# Side-chain replacements in a minibinder against an ABM domain-containing protein

The target is an ABM domain-containing protein from Cyanobacteriota.

Target sequence: MVLISVTRLHLRAPRYLPAFLWHNIMSVWQILNTPGFLSGKLFRDEHGAFWTLTAWKDELAMRNYRNSGSHRQAMRYLPHWCDEVAVVHWQQLDSNLPDTNKAHYCMVAEGHFTKVLHPSVAHQRREIPSPTSPKAIALHPLKKS

Starting binder sequence: KMDPEDAMQGLPTLKKLVSFALDIFKKWGSEKLAKEFMDMVKKALRELGAEKLLEKLMKALKE

Predicted complex (target, then binder):
Amino acid sequence: MVLISVTRLHLRAPRYLPAFLWHNIMSVWQILNTPGFLSGKLFRDEHGAFWTLTAWKDELAMRNYRNSGSHRQAMRYLPHWCDEVAVVHWQQLDSNLPDTNKAHYCMVAEGHFTKVLHPSVAHQRREIPSPTSPKAIALHPLKKS
Amino acid sequence: KMDPEDAMQGLPTLKKLVSFALDIFKKWGSEKLAKEFMDMVKKALRELGAEKLLEKLMKALKE
């Protein structure tokens, strides 16, 4: 079973963008080199939220990525930078990434809303607007072996 | 201690990510935030010993 992970992040203020975007790049660099990563997609919606969609050969591969390296370091700062954090994951037979409608539906239906220090009203109400995605960055593993 | 072959294979993706970030700052009209971000990128790549990757990245961004 392939593990699909979807993360949505919204920053509480523009001053956090440089550090957030750099840590995001470091986390992406880590993911491109992580065993078991299959594919991913990044985009920013018109509401300013950052969406990350990833497919993994299994749940263990995803958890090993999440709990190590640059991503682990970035996770320590998310409660300070973000006023909205939500995560959802599920298993499926194929490795196809969800489209934006499926990602949003699963997030609303089953998402975990992570505790943040300065939650927005939307976060407190567990509300996520439907995303539109003008462009997404496709992610593929750097090494196949 | 980045493998040069792995680093160069990632250049197209790194360019896309940095360009994505710079486009956000451009839409906001904030040259200060864009400079702060690029200073972080340069510092981090130099600390990783990836100066050749940084040079290629900067060249690619000018295109």

All structures and binding effects described here come from computation rather than measurement.

## Binder helices 1 and 2 against the target

The starting design is the first reference, the best design so far, on which each mutant is built and against which it is judged. With the binder replacement F20Q, computed binding goes down sharply. In helix 1, F20 lies against target strand residues R44, F50 and I137, whereas glutamine reaches only I137. A neutral amide apparently offers nothing in return for the lost ring.

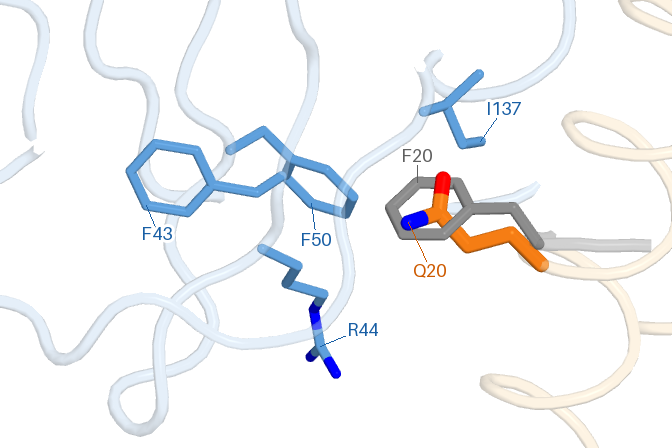
F20Q beside target F43, R44, F50 and I137, with the old side chain in gray, the new one in orange and target residues in blue. Throughout, dashed lines are the polar contacts of just the one model drawn; only those that persist from model to model count as bonds in the text.

L14P, also in helix 1, makes a far poorer predicted binder. The leucine only grazes target I25 and W29, and the mutant cannot be placed reliably on the target. Proline lacks the backbone hydrogen that a helix needs, so the damage is probably to the binder's fold.

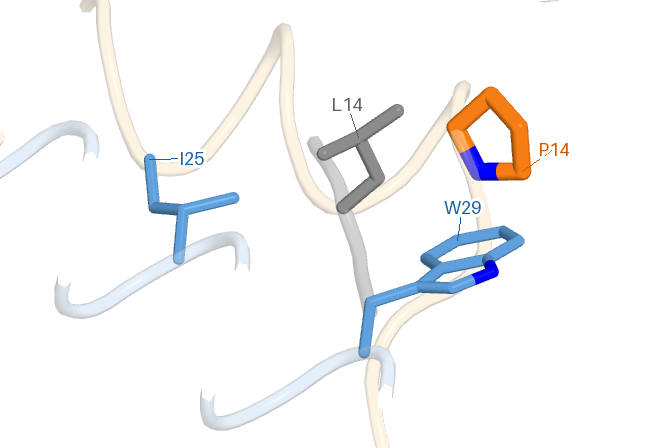
L14P near target I25 and W29, with the mutant laid onto the reference pose.

The next mutant combines E36P in helix 2 with L53Q in helix 3, and computed binding falls steeply. Binder E36 rests on target P18 and L53 brushes target W29, but neither new residue holds a stable contact. Binder F25 also loses target L17, and binder M40 loses target A19. Proline may distort the helix and glutamine may loosen the core, but their effects cannot be separated.

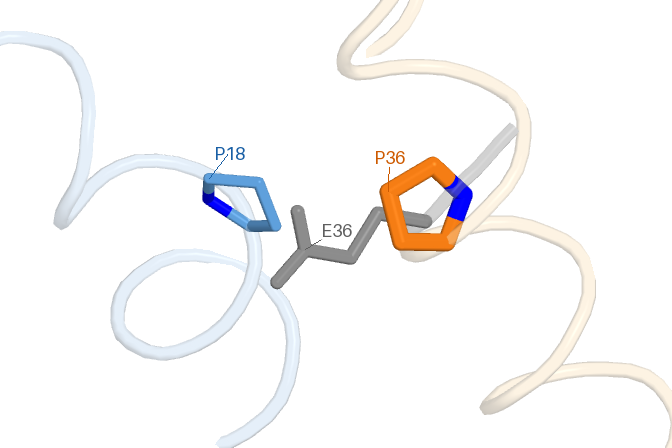
E36P beside target P18.

E36R alone gives a poorer predicted binder. Arginine touches target P18 just as glutamate does, so the contacts do not explain the drop. One possibility is that a positive charge is unwelcome near target R15.

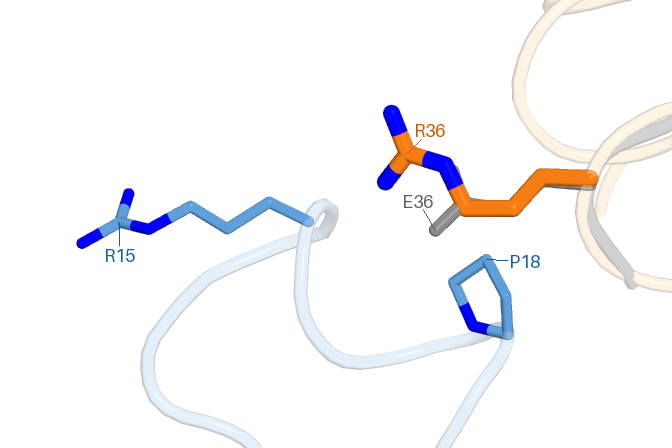
E36R with target R15 and P18.

Further along helix 2, V41F lowers computed binding. Both side chains meet target W22, so the ring adds bulk without finding a new partner. It may crowd a space that valine already fills.

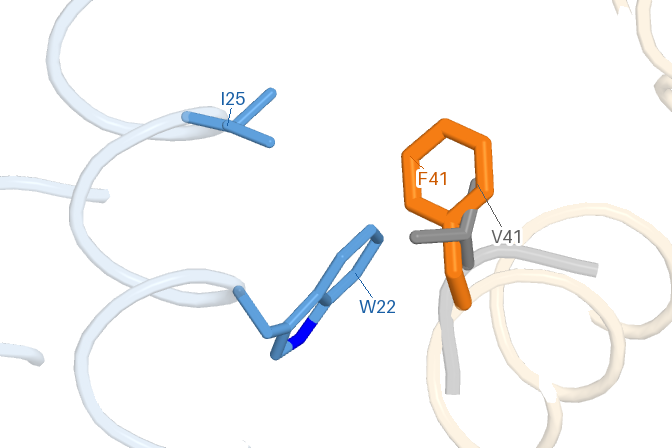
V41F with target W22 and I25.

## The start of helix 1 and the target's C-terminal loop

With D6R, computed binding goes up. Binder D6 forms a salt bridge with target K143. Arginine gives that up, but hydrogen bonds to target N33 and the K143 backbone and lies against target L142. Binder Q9 now touches K143 and bonds to its backbone too. A long hydrogen-bond donor linking the target's helix and loop seems to be worth more than the exposed charge pair. This mutant becomes the reference.

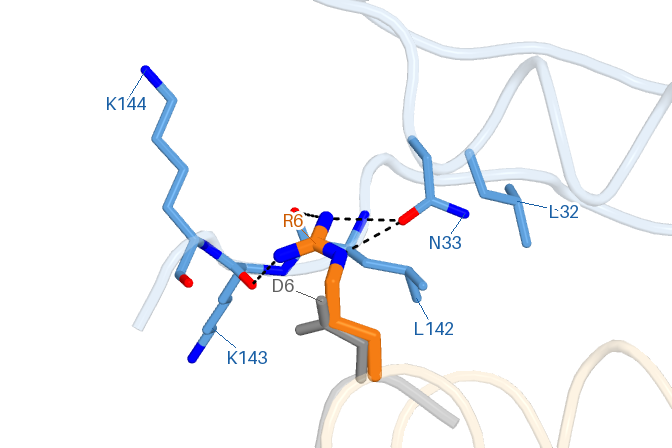
D6R among target L32, N33, L142, K143 and K144.

## Along the target's strands and helical face

F20M is a poorer predicted binder than this new reference. Methionine keeps target I137 but loses target R44 and F50, and binder I24 slips off target L21. In this design, a flexible hydrophobic chain seems unable to cover the surface as a flat ring does.

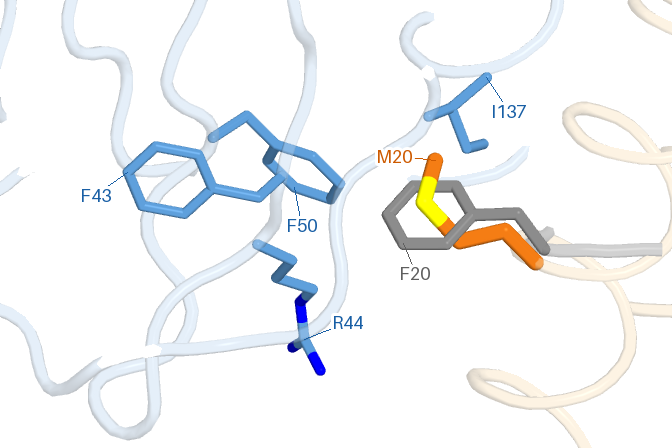
F20M with target F43, R44, F50 and I137.

In helix 2, L33F leaves computed binding about where it was. Leucine already covers target P14 and P18, and phenylalanine adds target R15. That extra contact brings no evident benefit, so L33 stays.

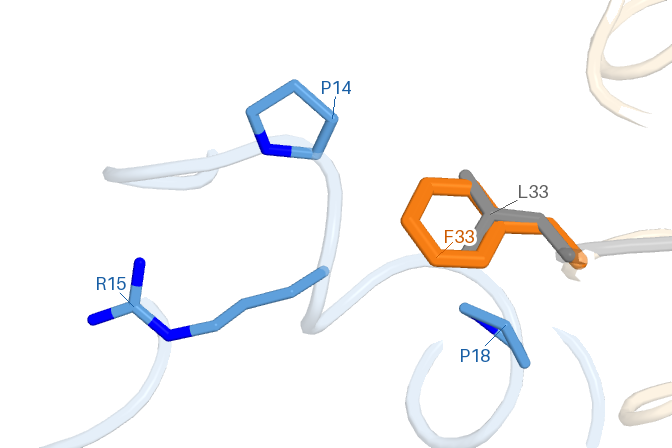
L33F against target P14, R15 and P18.

Pairing A21S in helix 1 with A44R in helix 2 yields a better predicted binder. Each position keeps its partner, target L21 for the serine and target W22 for the arginine. Around them, binder L45 gains target W22 and binder L48 gains target M26, while binder F37 loses W22. Helix 2 may be settling differently on the target, though this mutant alone cannot show which replacement is responsible. Both are carried into the reference.

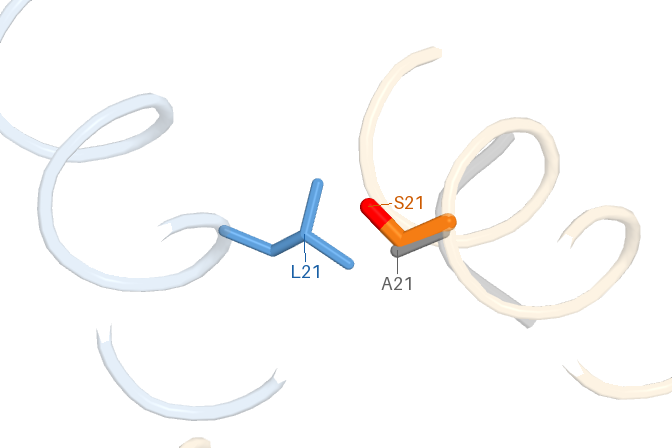
A21S beside target L21.

Computed binding rises with G10F in helix 1. Glycine has no side chain and only skims target W29 and L142. Phenylalanine sits against target I25, V28, W29 and L32. Nearby, binder M2 gains target M26, and binder R6 settles against target W29 and L142. The ring probably fills a vacant hydrophobic patch, and replacing glycine may also steady the helix. The reference now carries D6R, G10F, A21S and A44R.

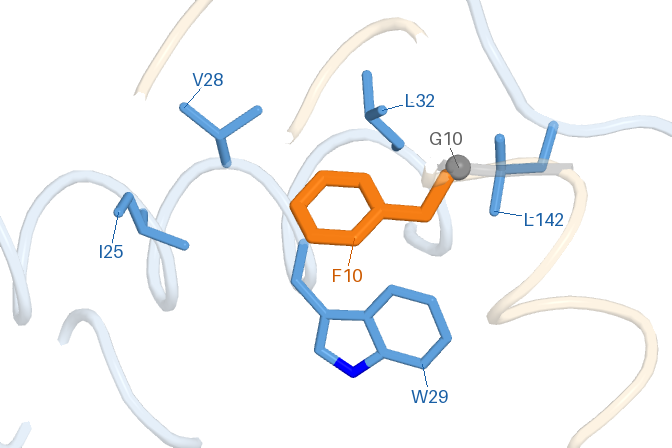
G10F with target I25, V28, W29, L32 and L142.

## Helix 1 where the target's helix meets its strands

The binder replacement L17M makes little difference to computed binding. Like leucine, methionine touches target I25 and V28, but it trades target I137 for N24 and L42. Binder R6 and Q9 loosen their hold on target K143, and binder F20 loses its contact with target F43. Gains and losses seem to cancel, and the leucine is kept.

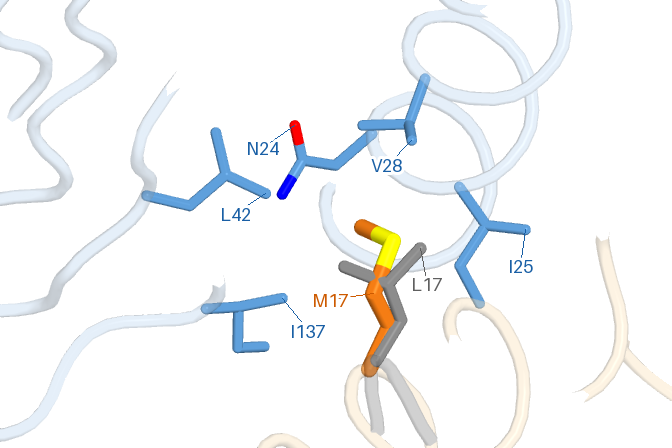
L17M among target N24, I25, V28, L42 and I137.

F20D is about as good a predicted binder as the reference. The ring's packing against target F43, R44, F50 and I137 gives way to a salt bridge with target R44. Binder W28 picks up target P14 and L17, while binder F10 loses target V28 and binder I24 loses target L21. The charge pair may compensate in a way glutamine could not, or the present reference may depend less on this position. F20 remains.

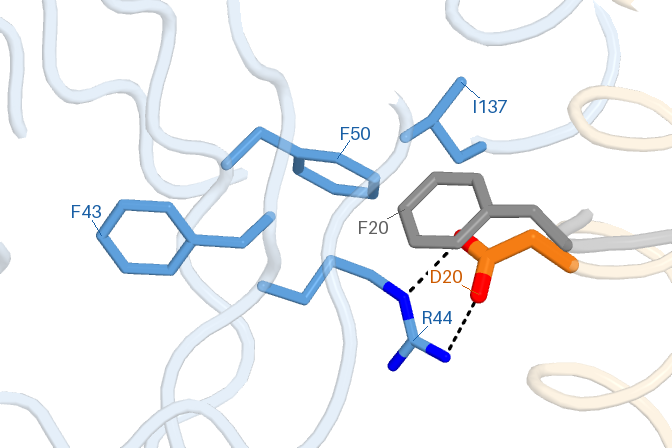
F20D with target F43, R44, F50 and I137.

When the binder takes L17W, computed binding goes down. Tryptophan keeps target I25 and I137, adds target L21, N24 and L42, and hydrogen bonds to the L21 backbone. However, it loses target V28, while binder F20 parts from target F43 and binder I24 from target L21. Since methionine is tolerated here, the rigid indole may simply be too large. Touching more residues need not mean fitting better.

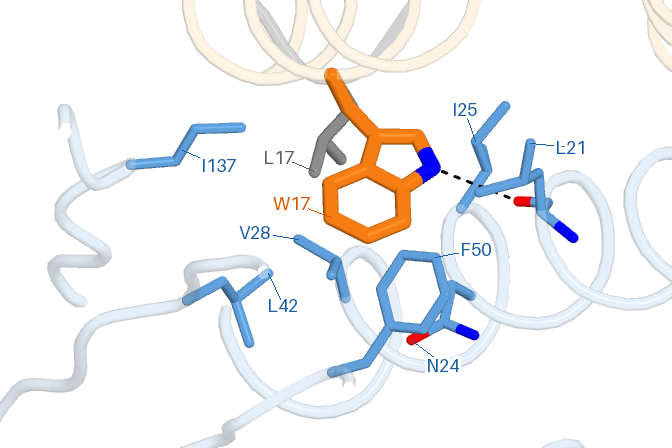
L17W among target L21, N24, I25, V28, L42, F50 and I137.

Together, R6K and F20M leave computed binding essentially level. Lysine preserves the arginine's contacts with target W29, L142 and N33 but not its bond to the K143 backbone. Methionine touches target L42 and I137, giving up target F43, R44 and F50. F20M was costly earlier, so either the lysine offsets it or, perhaps more likely, the replacements adopted since then cushion the loss. Neither is kept.

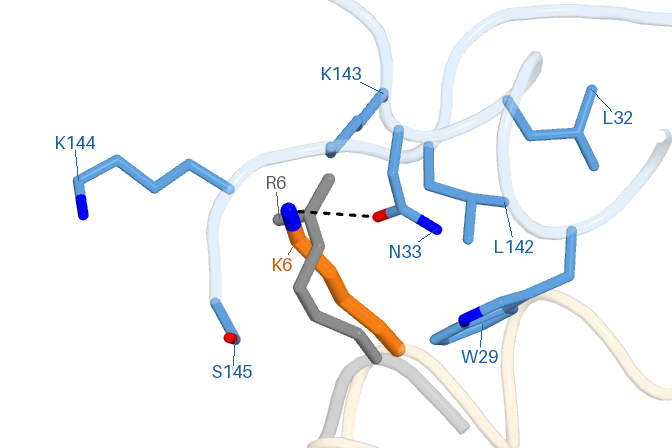
R6K with target W29, L32, N33 and loop residues L142 to S145.

## Helix 2 over target P18 and W22

The binder's R44W mutant is neither a better nor a poorer predicted binder. Arginine touches only target W22, whereas tryptophan also spreads over target I25, M26 and W29. Meanwhile binder F10 loses target I25 and V28, and binder M2 loses target M26. The tryptophan seems to compete for surface that the binder already covers, and the reference keeps its arginine.

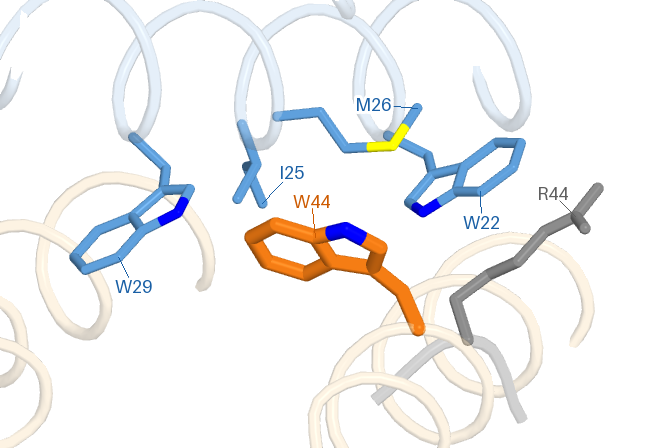
Binder R44W against target W22, I25, M26 and W29.

Computed binding holds steady with E36F. The ring rests on target P18 as glutamate does, while binder W28 gains target P14 and binder F37 loses target I25. A negative charge thus appears unnecessary here, which fits the idea that E36R suffers from its positive one. E36 is retained.

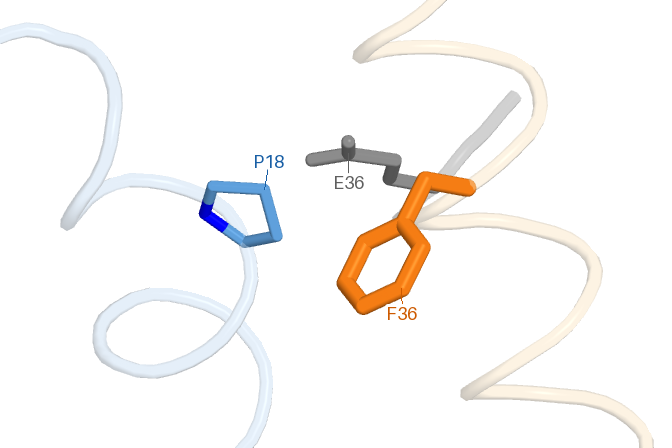
E36F beside target P18.

## From the middle of helix 1 to its end

K16E has no appreciable effect on computed binding. Lysine and glutamate both lean on target I137, presumably through the carbon portion of the side chain, so the charge at the tip seems to matter little. The reference is unchanged.

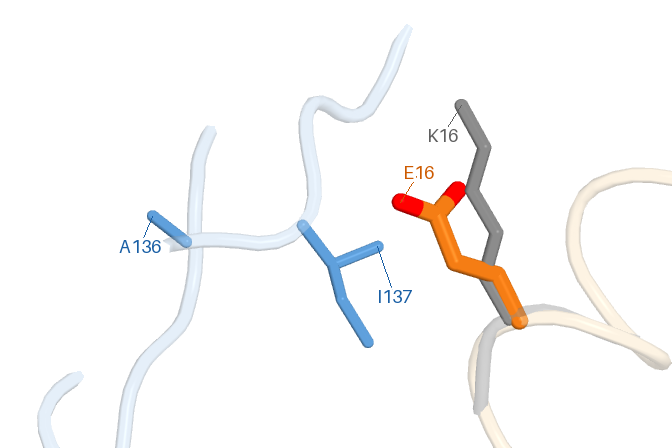
K16E near target A136 and I137.

Combining K16E with S21A again gives a comparable predicted binder, which is not adopted. Glutamate still meets target I137, and alanine meets target L21 as serine does. Because K16E alone is neutral, restoring the alanine appears neutral too. This suggests, indirectly, that A44R supplied the gain when it was paired with A21S.

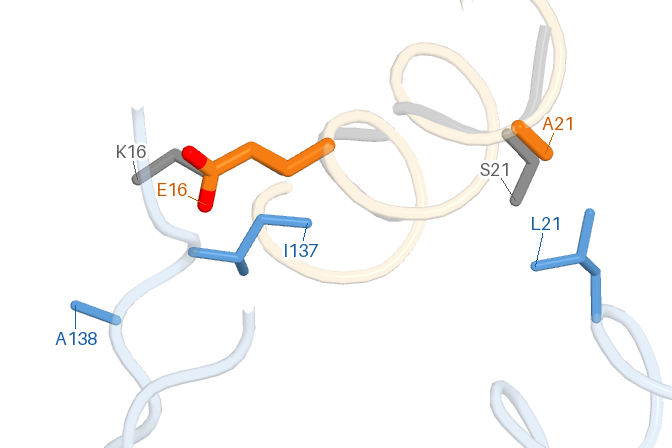
K16E and S21A with target L21, I137 and A138.

With F25W and W28E, computed binding stays about the same. Tryptophan at binder position 25 covers target L17, P18 and L21, just as phenylalanine does. At binder position 28, a glancing contact with target R44 becomes a salt bridge. Exposed charge pairs often gain little because both partners must shed water, although the two replacements could also offset each other. Neither is carried forward.

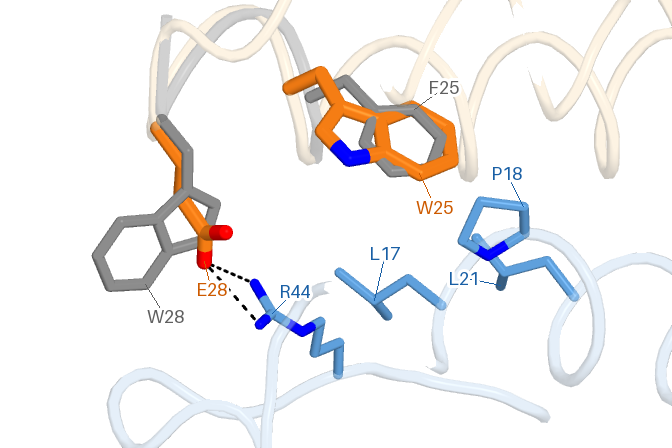
F25W and W28E with target L17, P18, L21 and R44.

## The interface as a whole

The best design carries D6R, G10F, A21S and A44R. It is a far better predicted binder than the starting design, and its interface is modelled with confidence.

Final binder sequence: KMDPERAMQFLPTLKKLVSFSLDIFKKWGSEKLAKEFMDMVKKRLRELGAEKLLEKLMKALKE

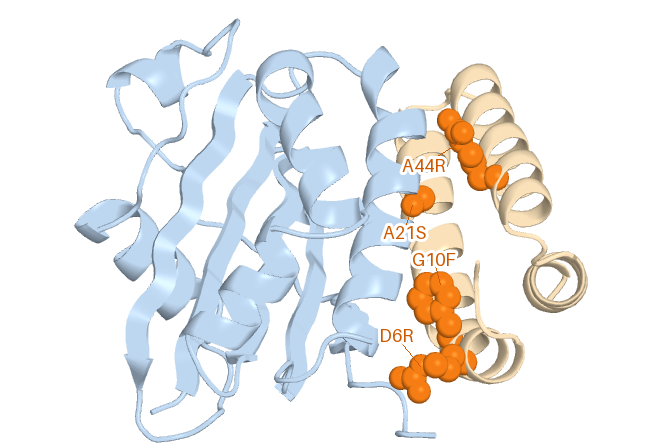
The whole final complex, with the target in pale blue, the binder in pale orange and side chains that differ from the start as orange spheres.

The predictions favor hydrophobic cover along the target's helical face from P14 to L32. In binder helix 1, that means phenylalanine at position 10, leucine or methionine at 17, and an aromatic ring at 25. In helix 2, binder L33, F37 and M40 surround target P18, while binder V41, L45, L48 and a large side chain at 44 gather around target W22.

Beside that face, the predictions favor a long hydrogen-bond donor such as arginine at binder position 6, reaching target N33 and the C-terminal loop. Phenylalanine at binder position 20 is the most dependable cover for the target's strands, although aspartate paired with target R44 matches it in the best design. Binder positions 16, 21 and 33 tolerate the alternatives tried.

The computed results argue against proline within the binder's helices, oversized rings at 17 and 41, arginine at 36, and glutamine or methionine at 20 when the rest of the interface is less developed. Added bulk appears most useful where it covers target surface that the binder has left open.